Shaping a minibinder against methylenetetrahydrofolate reductase

The starting design was a 64-residue minibinder that laid one strand alongside a strand of its target, methylenetetrahydrofolate reductase from Bifidobacteriaceae, possibly a single domain of the enzyme. All structures here were computed, and each effect on binding came from calculation rather than experiment.

Target sequence: IKVDAGATHLISQLFYDNEDFYRFLDKARAAGITVPIEAGIMPVRGAKSVRRMAERNASRIPDRLNTLLNKWGDDIQSLRAAGILYASEQIADLVAHDVDGVHLYSMNHPATTRRIWRNAEPLFRGTQG

Starting design: EEEEELSVEKTGEDRYVATDEKGRKFPLPAPPGDVSFTWLRRYNVPLELEVDAEGKAVRAVRIR

Predicted structure:
């Protein structure tokens, strides 16, 4: 991560395993980065797209995501449902770990992505409790 | 239910700031040229972000 003099916050690179994000955070803080870092989350919508994106970004696909991709990779409707749950659980875990923020990309599929976001919204309000 | 559209100003390369009706300012990430959603714990204002049809302006909407 690079922090410019004008930067007010950062967004992480893509990850599918929240543990990779937490390790990245530890390294960033140890390197003196103090600005907020949002966790960058992409929806899981298709087996091919996930594998291409993971390869392009050198991101690890954890076993539990591979299980979903293997089971429903040829069943678009089921994989989209499973992917919504997967990303929703990622966000729930991130909020529970008190991350600085979450940024969810639509990847040109805003309706599916809005469903993920709606699942998470009650957790955001609860954090202010 | 209700939406509040925040005014958005580009303050530099890949830097944006949203301002609500009370004048509070919220830093935004550079949107990816598409709809995205952002929440920063410090401000606790979940926002939907989008870029206009010309790809120039960023629109920020608070939902609820």
């Amino acid at each position: 991560i690079k922090v410019d003099a004008g930067a007010t916050h950062l967004i992480s690179q893509l990850f599918y395993d929240n543990e990779d994000f937490y390790r990245f955070l530890d390294k960033a803080r140890a390197a003196g980065i103090t600005v907020p870092i949002e966790a960058g989350i992409m929806p899981v919508r298709g087996a091919k797209s996930v594998r291409r994106m993971a390869e392009r970004n050198a991101s690890r696909i954890p076993d539990r995501l591979n299980t979903l991709l293997n089971k429903w990779g040829d069943d678009i409707q089921s994989l989209r449902a499973a992917g919504i749950l997967y990303a929703s659980e990622q966000i729930a875990d991130l909020v529970a770990h008190d991350v600085d923020g979450v940024h969810l990309y639509s990847m040109n599929h805003p309706a599916t992505t809005r469903r993920i976001w709606r699942n998470a919204e009650p957790l955001f309000r609860g954090t202010q409790g | 239910e209700e939406e509040e559209e925040l005014s958005v100003e580009k303050t530099g390369e890949d830097r944006y700031v949203a301002t609500d009706e009370k004048g509070r300012k919220f830093p935004l990430p550079a949107p990816p040229g598409d709809v995205s959603f952002t929440w920063l714990r410090r401000y606790n204002v979940p926002l939907e972000l989008e870029v206009d049809a010309e790809g120039k302006a960023v629109r920020a909407v608070r939902i609820r």

The binder's V35, F37 and W39 made backbone hydrogen bonds with the target's S106, L104 and V102. The F37 side chain lay against the target's helical T113, R114 and W117, and W39 against W117 and F124. Binder R41 and E48 formed salt bridges with target D98 and R114. Each candidate was made from, and compared with, the best design so far, called the parent sequence.

The first candidate swapped P to Y at position 29 and was predicted to stabilize the complex. Proline, on a neighboring binder strand, had touched the target's I11 and H103. Tyrosine kept both and also reached target Y105, so the gain may have come from covering more surface. The swap was carried forward.

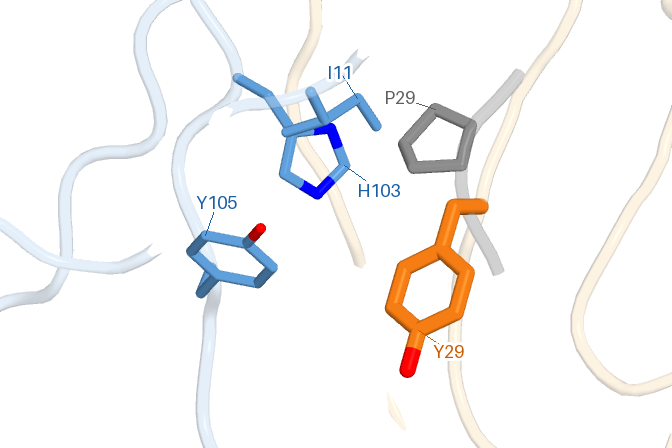
P to Y at position 29 near target I11, H103 and Y105, with the old side chain gray, the new one orange and the target's residues blue. Each close-up shows one of several predicted models, with close polar atoms joined by dashes; the text goes by what most predictions agree on, which may be fewer bonds.

Swapping T to Q at position 38 together with W to Y at position 39 was predicted to destabilize the complex. Glutamine hydrogen-bonded to the target's E38 instead of H103. Tyrosine kept the backbone pairing and the contacts with target W117 and F124, but lost V95 and G101. The smaller ring may have filled the site less well, though neither swap was tested alone.

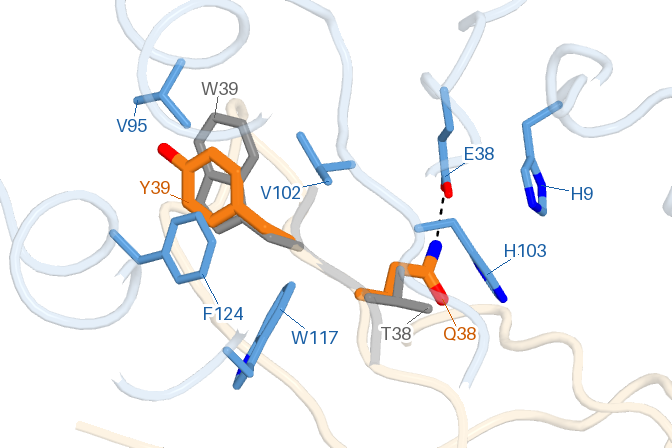
T to Q at position 38 and W to Y at position 39, with target E38, V95, H103, W117 and F124.

With T to S at position 38, predicted stability was about unchanged. Serine also traded the hydrogen bond to target H103 for one to E38. That exchange therefore seemed tolerable, which hinted that losing tryptophan had been the previous candidate's problem.

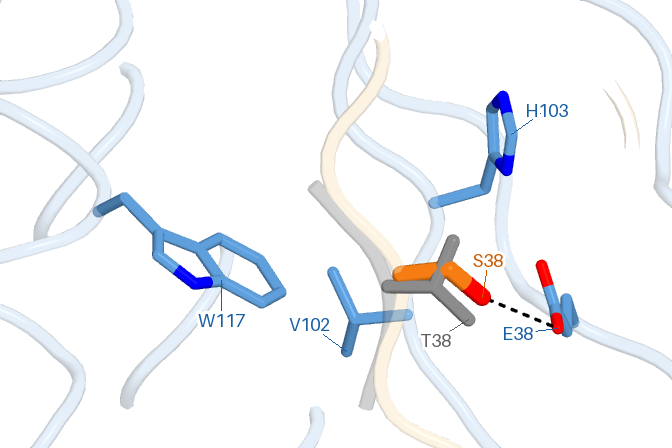
T to S at position 38, with target E38 and H103.

D to E at position 34 likewise made little predicted difference. Aspartate, at the start of the pairing strand, had hydrogen-bonded to the target's S106 and the backbone of M107 and N108. Glutamate held on to S106 and M107 and touched Y105 in place of N108.

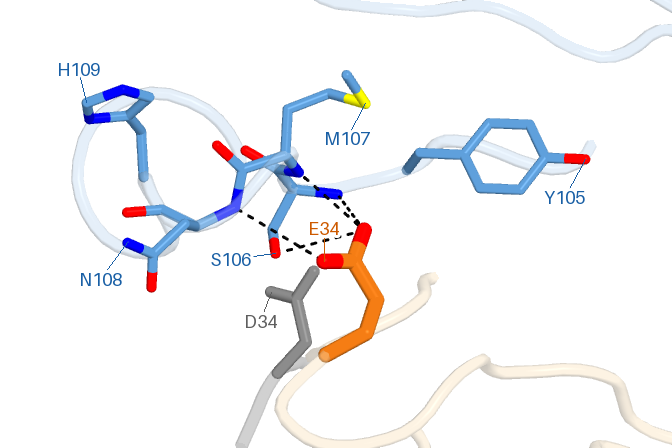
D to E at position 34, with target Y105, S106, M107 and N108.

The next candidate combined L to F at position 40 with P to L at position 46, and was predicted to stabilize the complex. Phenylalanine added target H9 to leucine's contact with E38. On the adjacent binder strand, the new leucine touched both W117 and F124 of the target, where the parent's proline reached only F124. Either could have helped by burying more surface, and both entered the parent sequence.

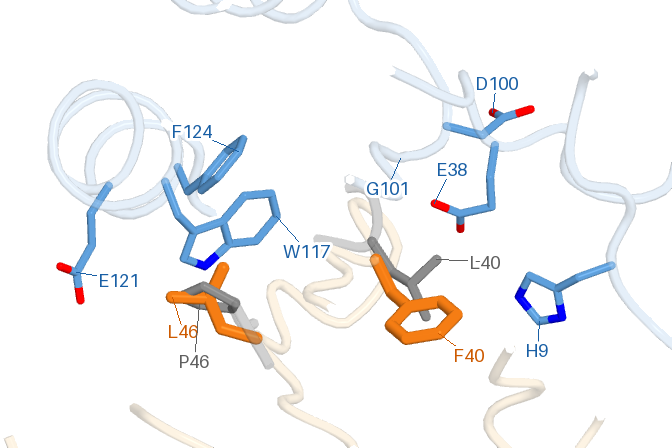
L to F at position 40 and P to L at position 46, with target H9, E38, W117 and F124.

D to Q at position 34 with F to L at position 37 gave a predicted destabilization. Glutamine lost aspartate's hydrogen bonds to the target loop and only touched M107. Leucine kept the backbone pairing and target W117, but no longer reached T113 or R114. Either loss could have been responsible.

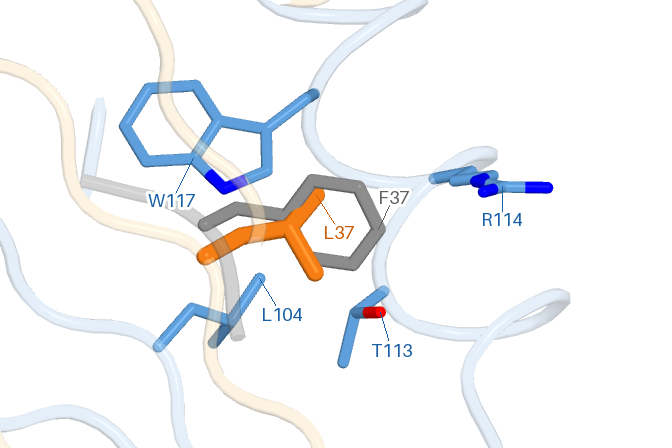
F to L at position 37, with target L104, T113, R114 and W117.

D to E at position 34, tried on the current parent sequence, was again predicted to be roughly neutral. Glutamate retained only the contacts with target M107, including the hydrogen bond to its backbone. The exact bonding pattern at this loop apparently had some latitude.

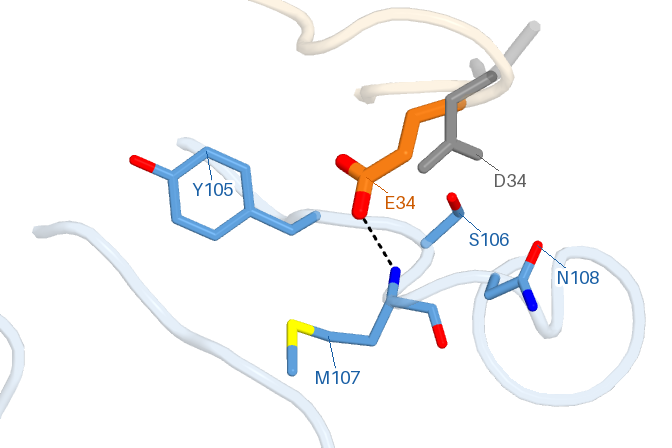
D to E at position 34, with target S106, M107 and N108.

Swapping V to A at position 35 left predicted stability much as it was. Alanine gave up valine's contact with target P110, while its backbone paired with S106, suggesting that this side chain contributed little.

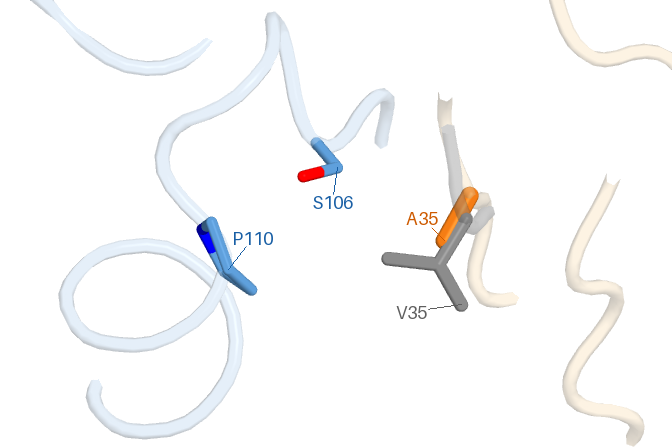
V to A at position 35, with target S106 and P110.

Y to L at position 29 was predicted neither to stabilize nor to destabilize the complex appreciably. In this parent, tyrosine touched only target Y105. Leucine touched Y105 and I11 and made a backbone hydrogen bond to H103, so an aromatic ring seemed unnecessary.

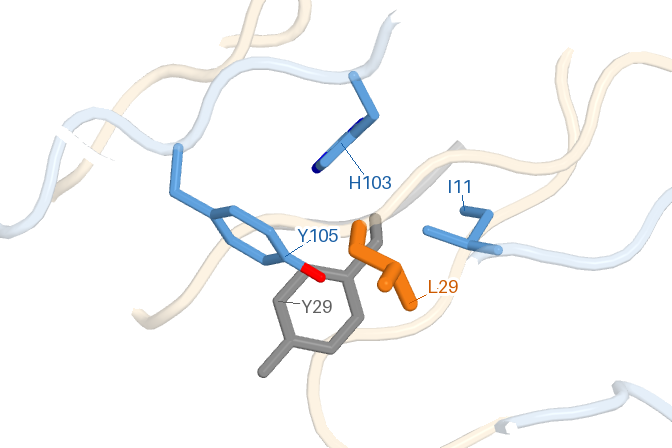
Y to L at position 29, with target I11, H103 and Y105.

For F to R at position 40, the prediction was again essentially no change. Arginine lay against target H9 and E38, as phenylalanine had, and added a salt bridge with E38. The cost of taking charged groups out of water may have offset the new pairing.

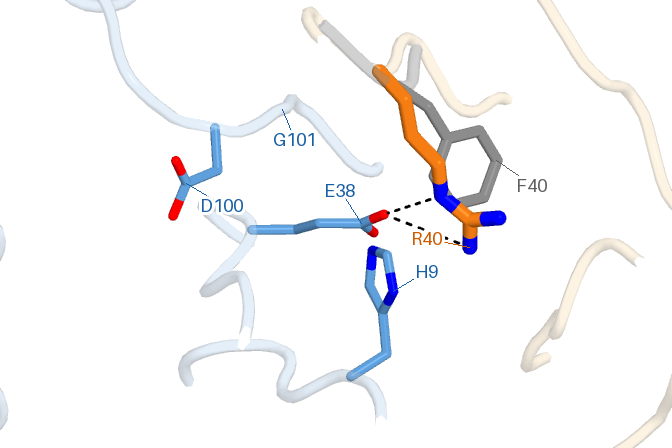
F to R at position 40, with target H9 and E38.

A candidate carrying D to V at position 34 and S to D at position 36 was predicted to destabilize the complex. Valine has no side-chain group for hydrogen bonding, and it only grazed the target loop. Serine had made little contact, whereas the new aspartate bonded to target H103 and S106 and touched Y105. Those additions may not have repaid the loss at the loop, or the charge may have suited position 36 poorly.

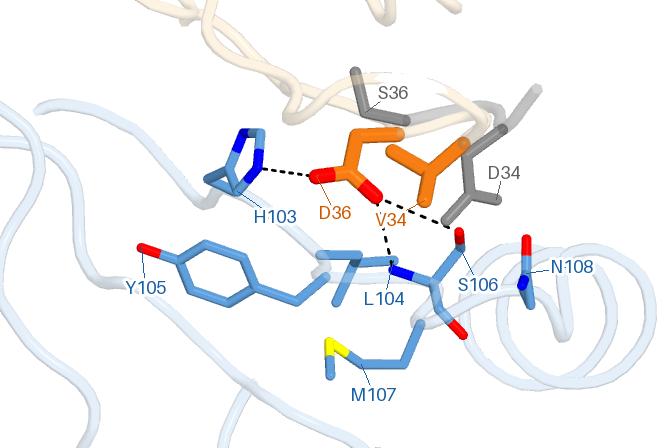
D to V at position 34 and S to D at position 36, with target H103, Y105, S106 and N108.

F to Q at position 37 and E to T at position 48 were together predicted to destabilize the complex. Glutamine hydrogen-bonded to target W117 but lost T113 and R114, and threonine gave up the salt bridge with R114. Both swaps withdrew contacts from the same helix, and their effects could not be separated.

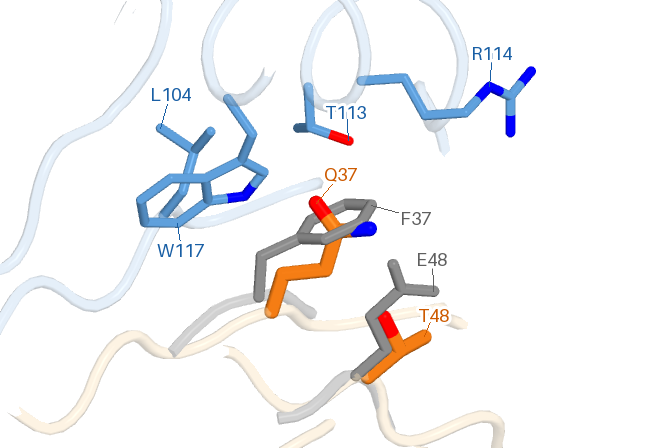
F to Q at position 37 and E to T at position 48, with target T113, R114 and W117.

Pairing V to A at position 35 with F to I at position 37 also brought a predicted destabilization. Alanine again lost target P110, and isoleucine kept T113 and W117 but not R114. Since the alanine alone had been neutral, isoleucine was the likely cause, perhaps because it could not span the helix face as a flat ring did.

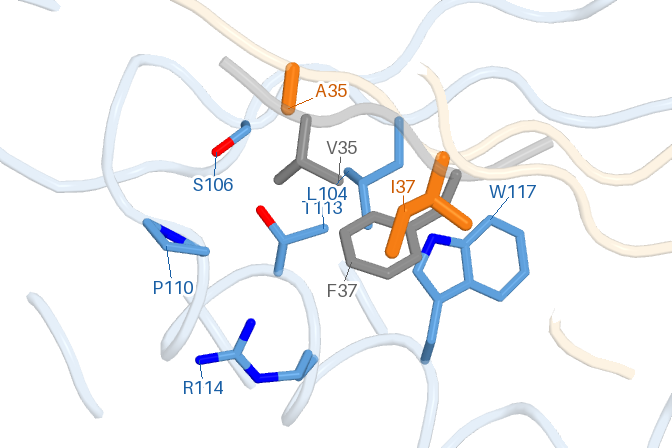
V to A at position 35 and F to I at position 37, with target P110, T113, R114 and W117.

D to E at position 34 combined with S to L at position 36 was predicted to stabilize the complex greatly. Glutamate bonded to target S106 and the M107 backbone and touched Y105. Leucine settled against the rings of target H103 and Y105, giving them a nonpolar partner where serine had offered almost nothing. Glutamate alone had been neutral, so the gain probably came from leucine, by itself or in concert with it. Both swaps were carried forward.

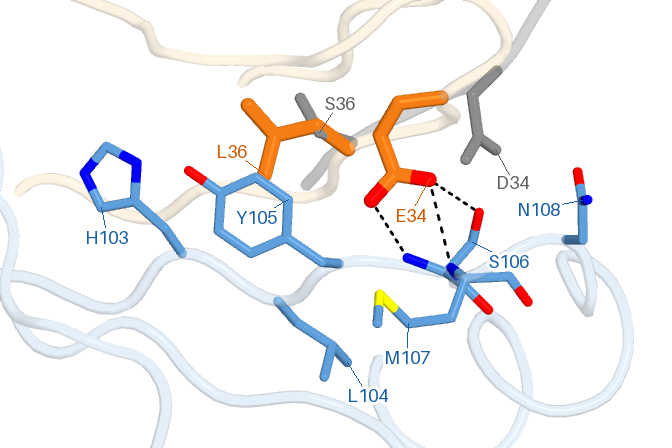
D to E at position 34 and S to L at position 36, with target H103, Y105, S106 and M107.

Y to F at position 29 had little effect on predicted stability. In the new parent sequence, tyrosine touched and hydrogen-bonded to target K2. Phenylalanine lost that interaction but kept the backbone bond to Y105, so the hydroxyl appeared dispensable.

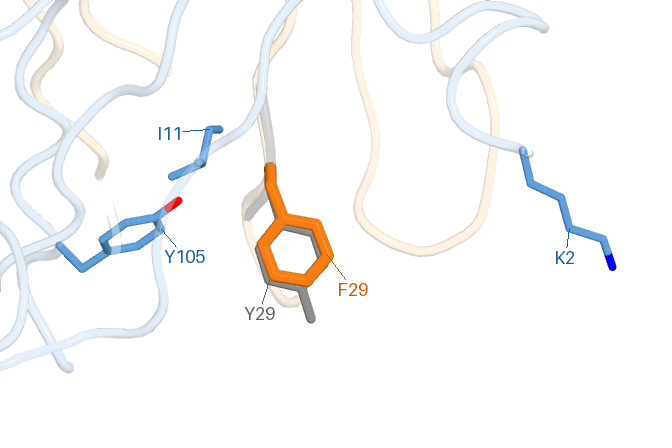
Y to F at position 29, with target K2 and Y105.

E to Q at position 34 was predicted to destabilize the complex. Glutamine kept the hydrogen bonds to target S106 and M107 but leaned on M107 instead of Y105, and binder V35 lost touch with target P110. A charged carboxylate may accept hydrogen bonds from this loop more strongly than a neutral amide, which would fit aspartate and glutamate having performed alike.

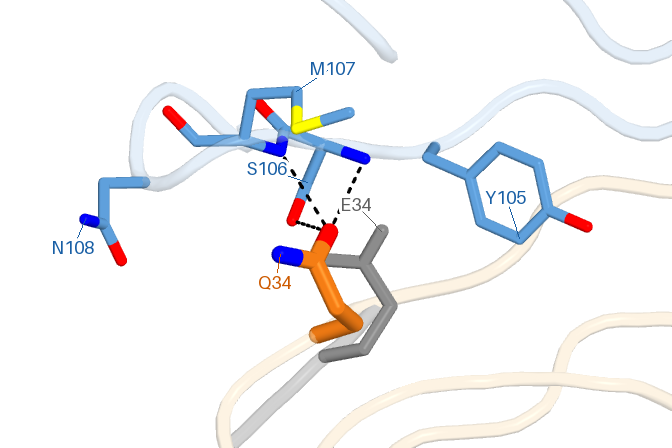
E to Q at position 34, with target Y105, S106 and M107.

The best design overall carried Y29, E34, L36, F40 and L46, and was predicted to form a far more stable complex than the starting design.

Final design: EEEEELSVEKTGEDRYVATDEKGRKFPLYAPPGEVLFTWFRRYNVLLELEVDAEGKAVRAVRIR

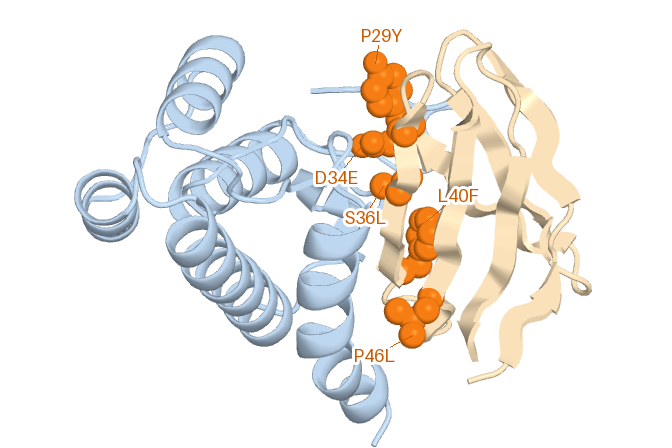
The whole final complex, with the target pale blue, the binder pale orange and the side chains that differ from the start as orange spheres.

For this target, the predictions favored a binder strand paired with the target's V102, L104 and S106. Along it they favored an acidic residue at position 34 for the S106 loop, leucine at 36 over H103 and Y105, phenylalanine at 37 against T113, R114 and W117, and, less certainly, tryptophan at 39 beside W117 and F124. Tyrosine, leucine or phenylalanine served at position 29, and F40 and L46 helped as a pair. The best design also kept the salt bridges from R41 and E48, which were never tested alone. Positions 35, 38 and 40 tolerated some variation. The predictions argued against removing the charge at 34 or shrinking the aromatic side chains at 37 and 39, and an extra polar contact did not by itself guarantee a gain.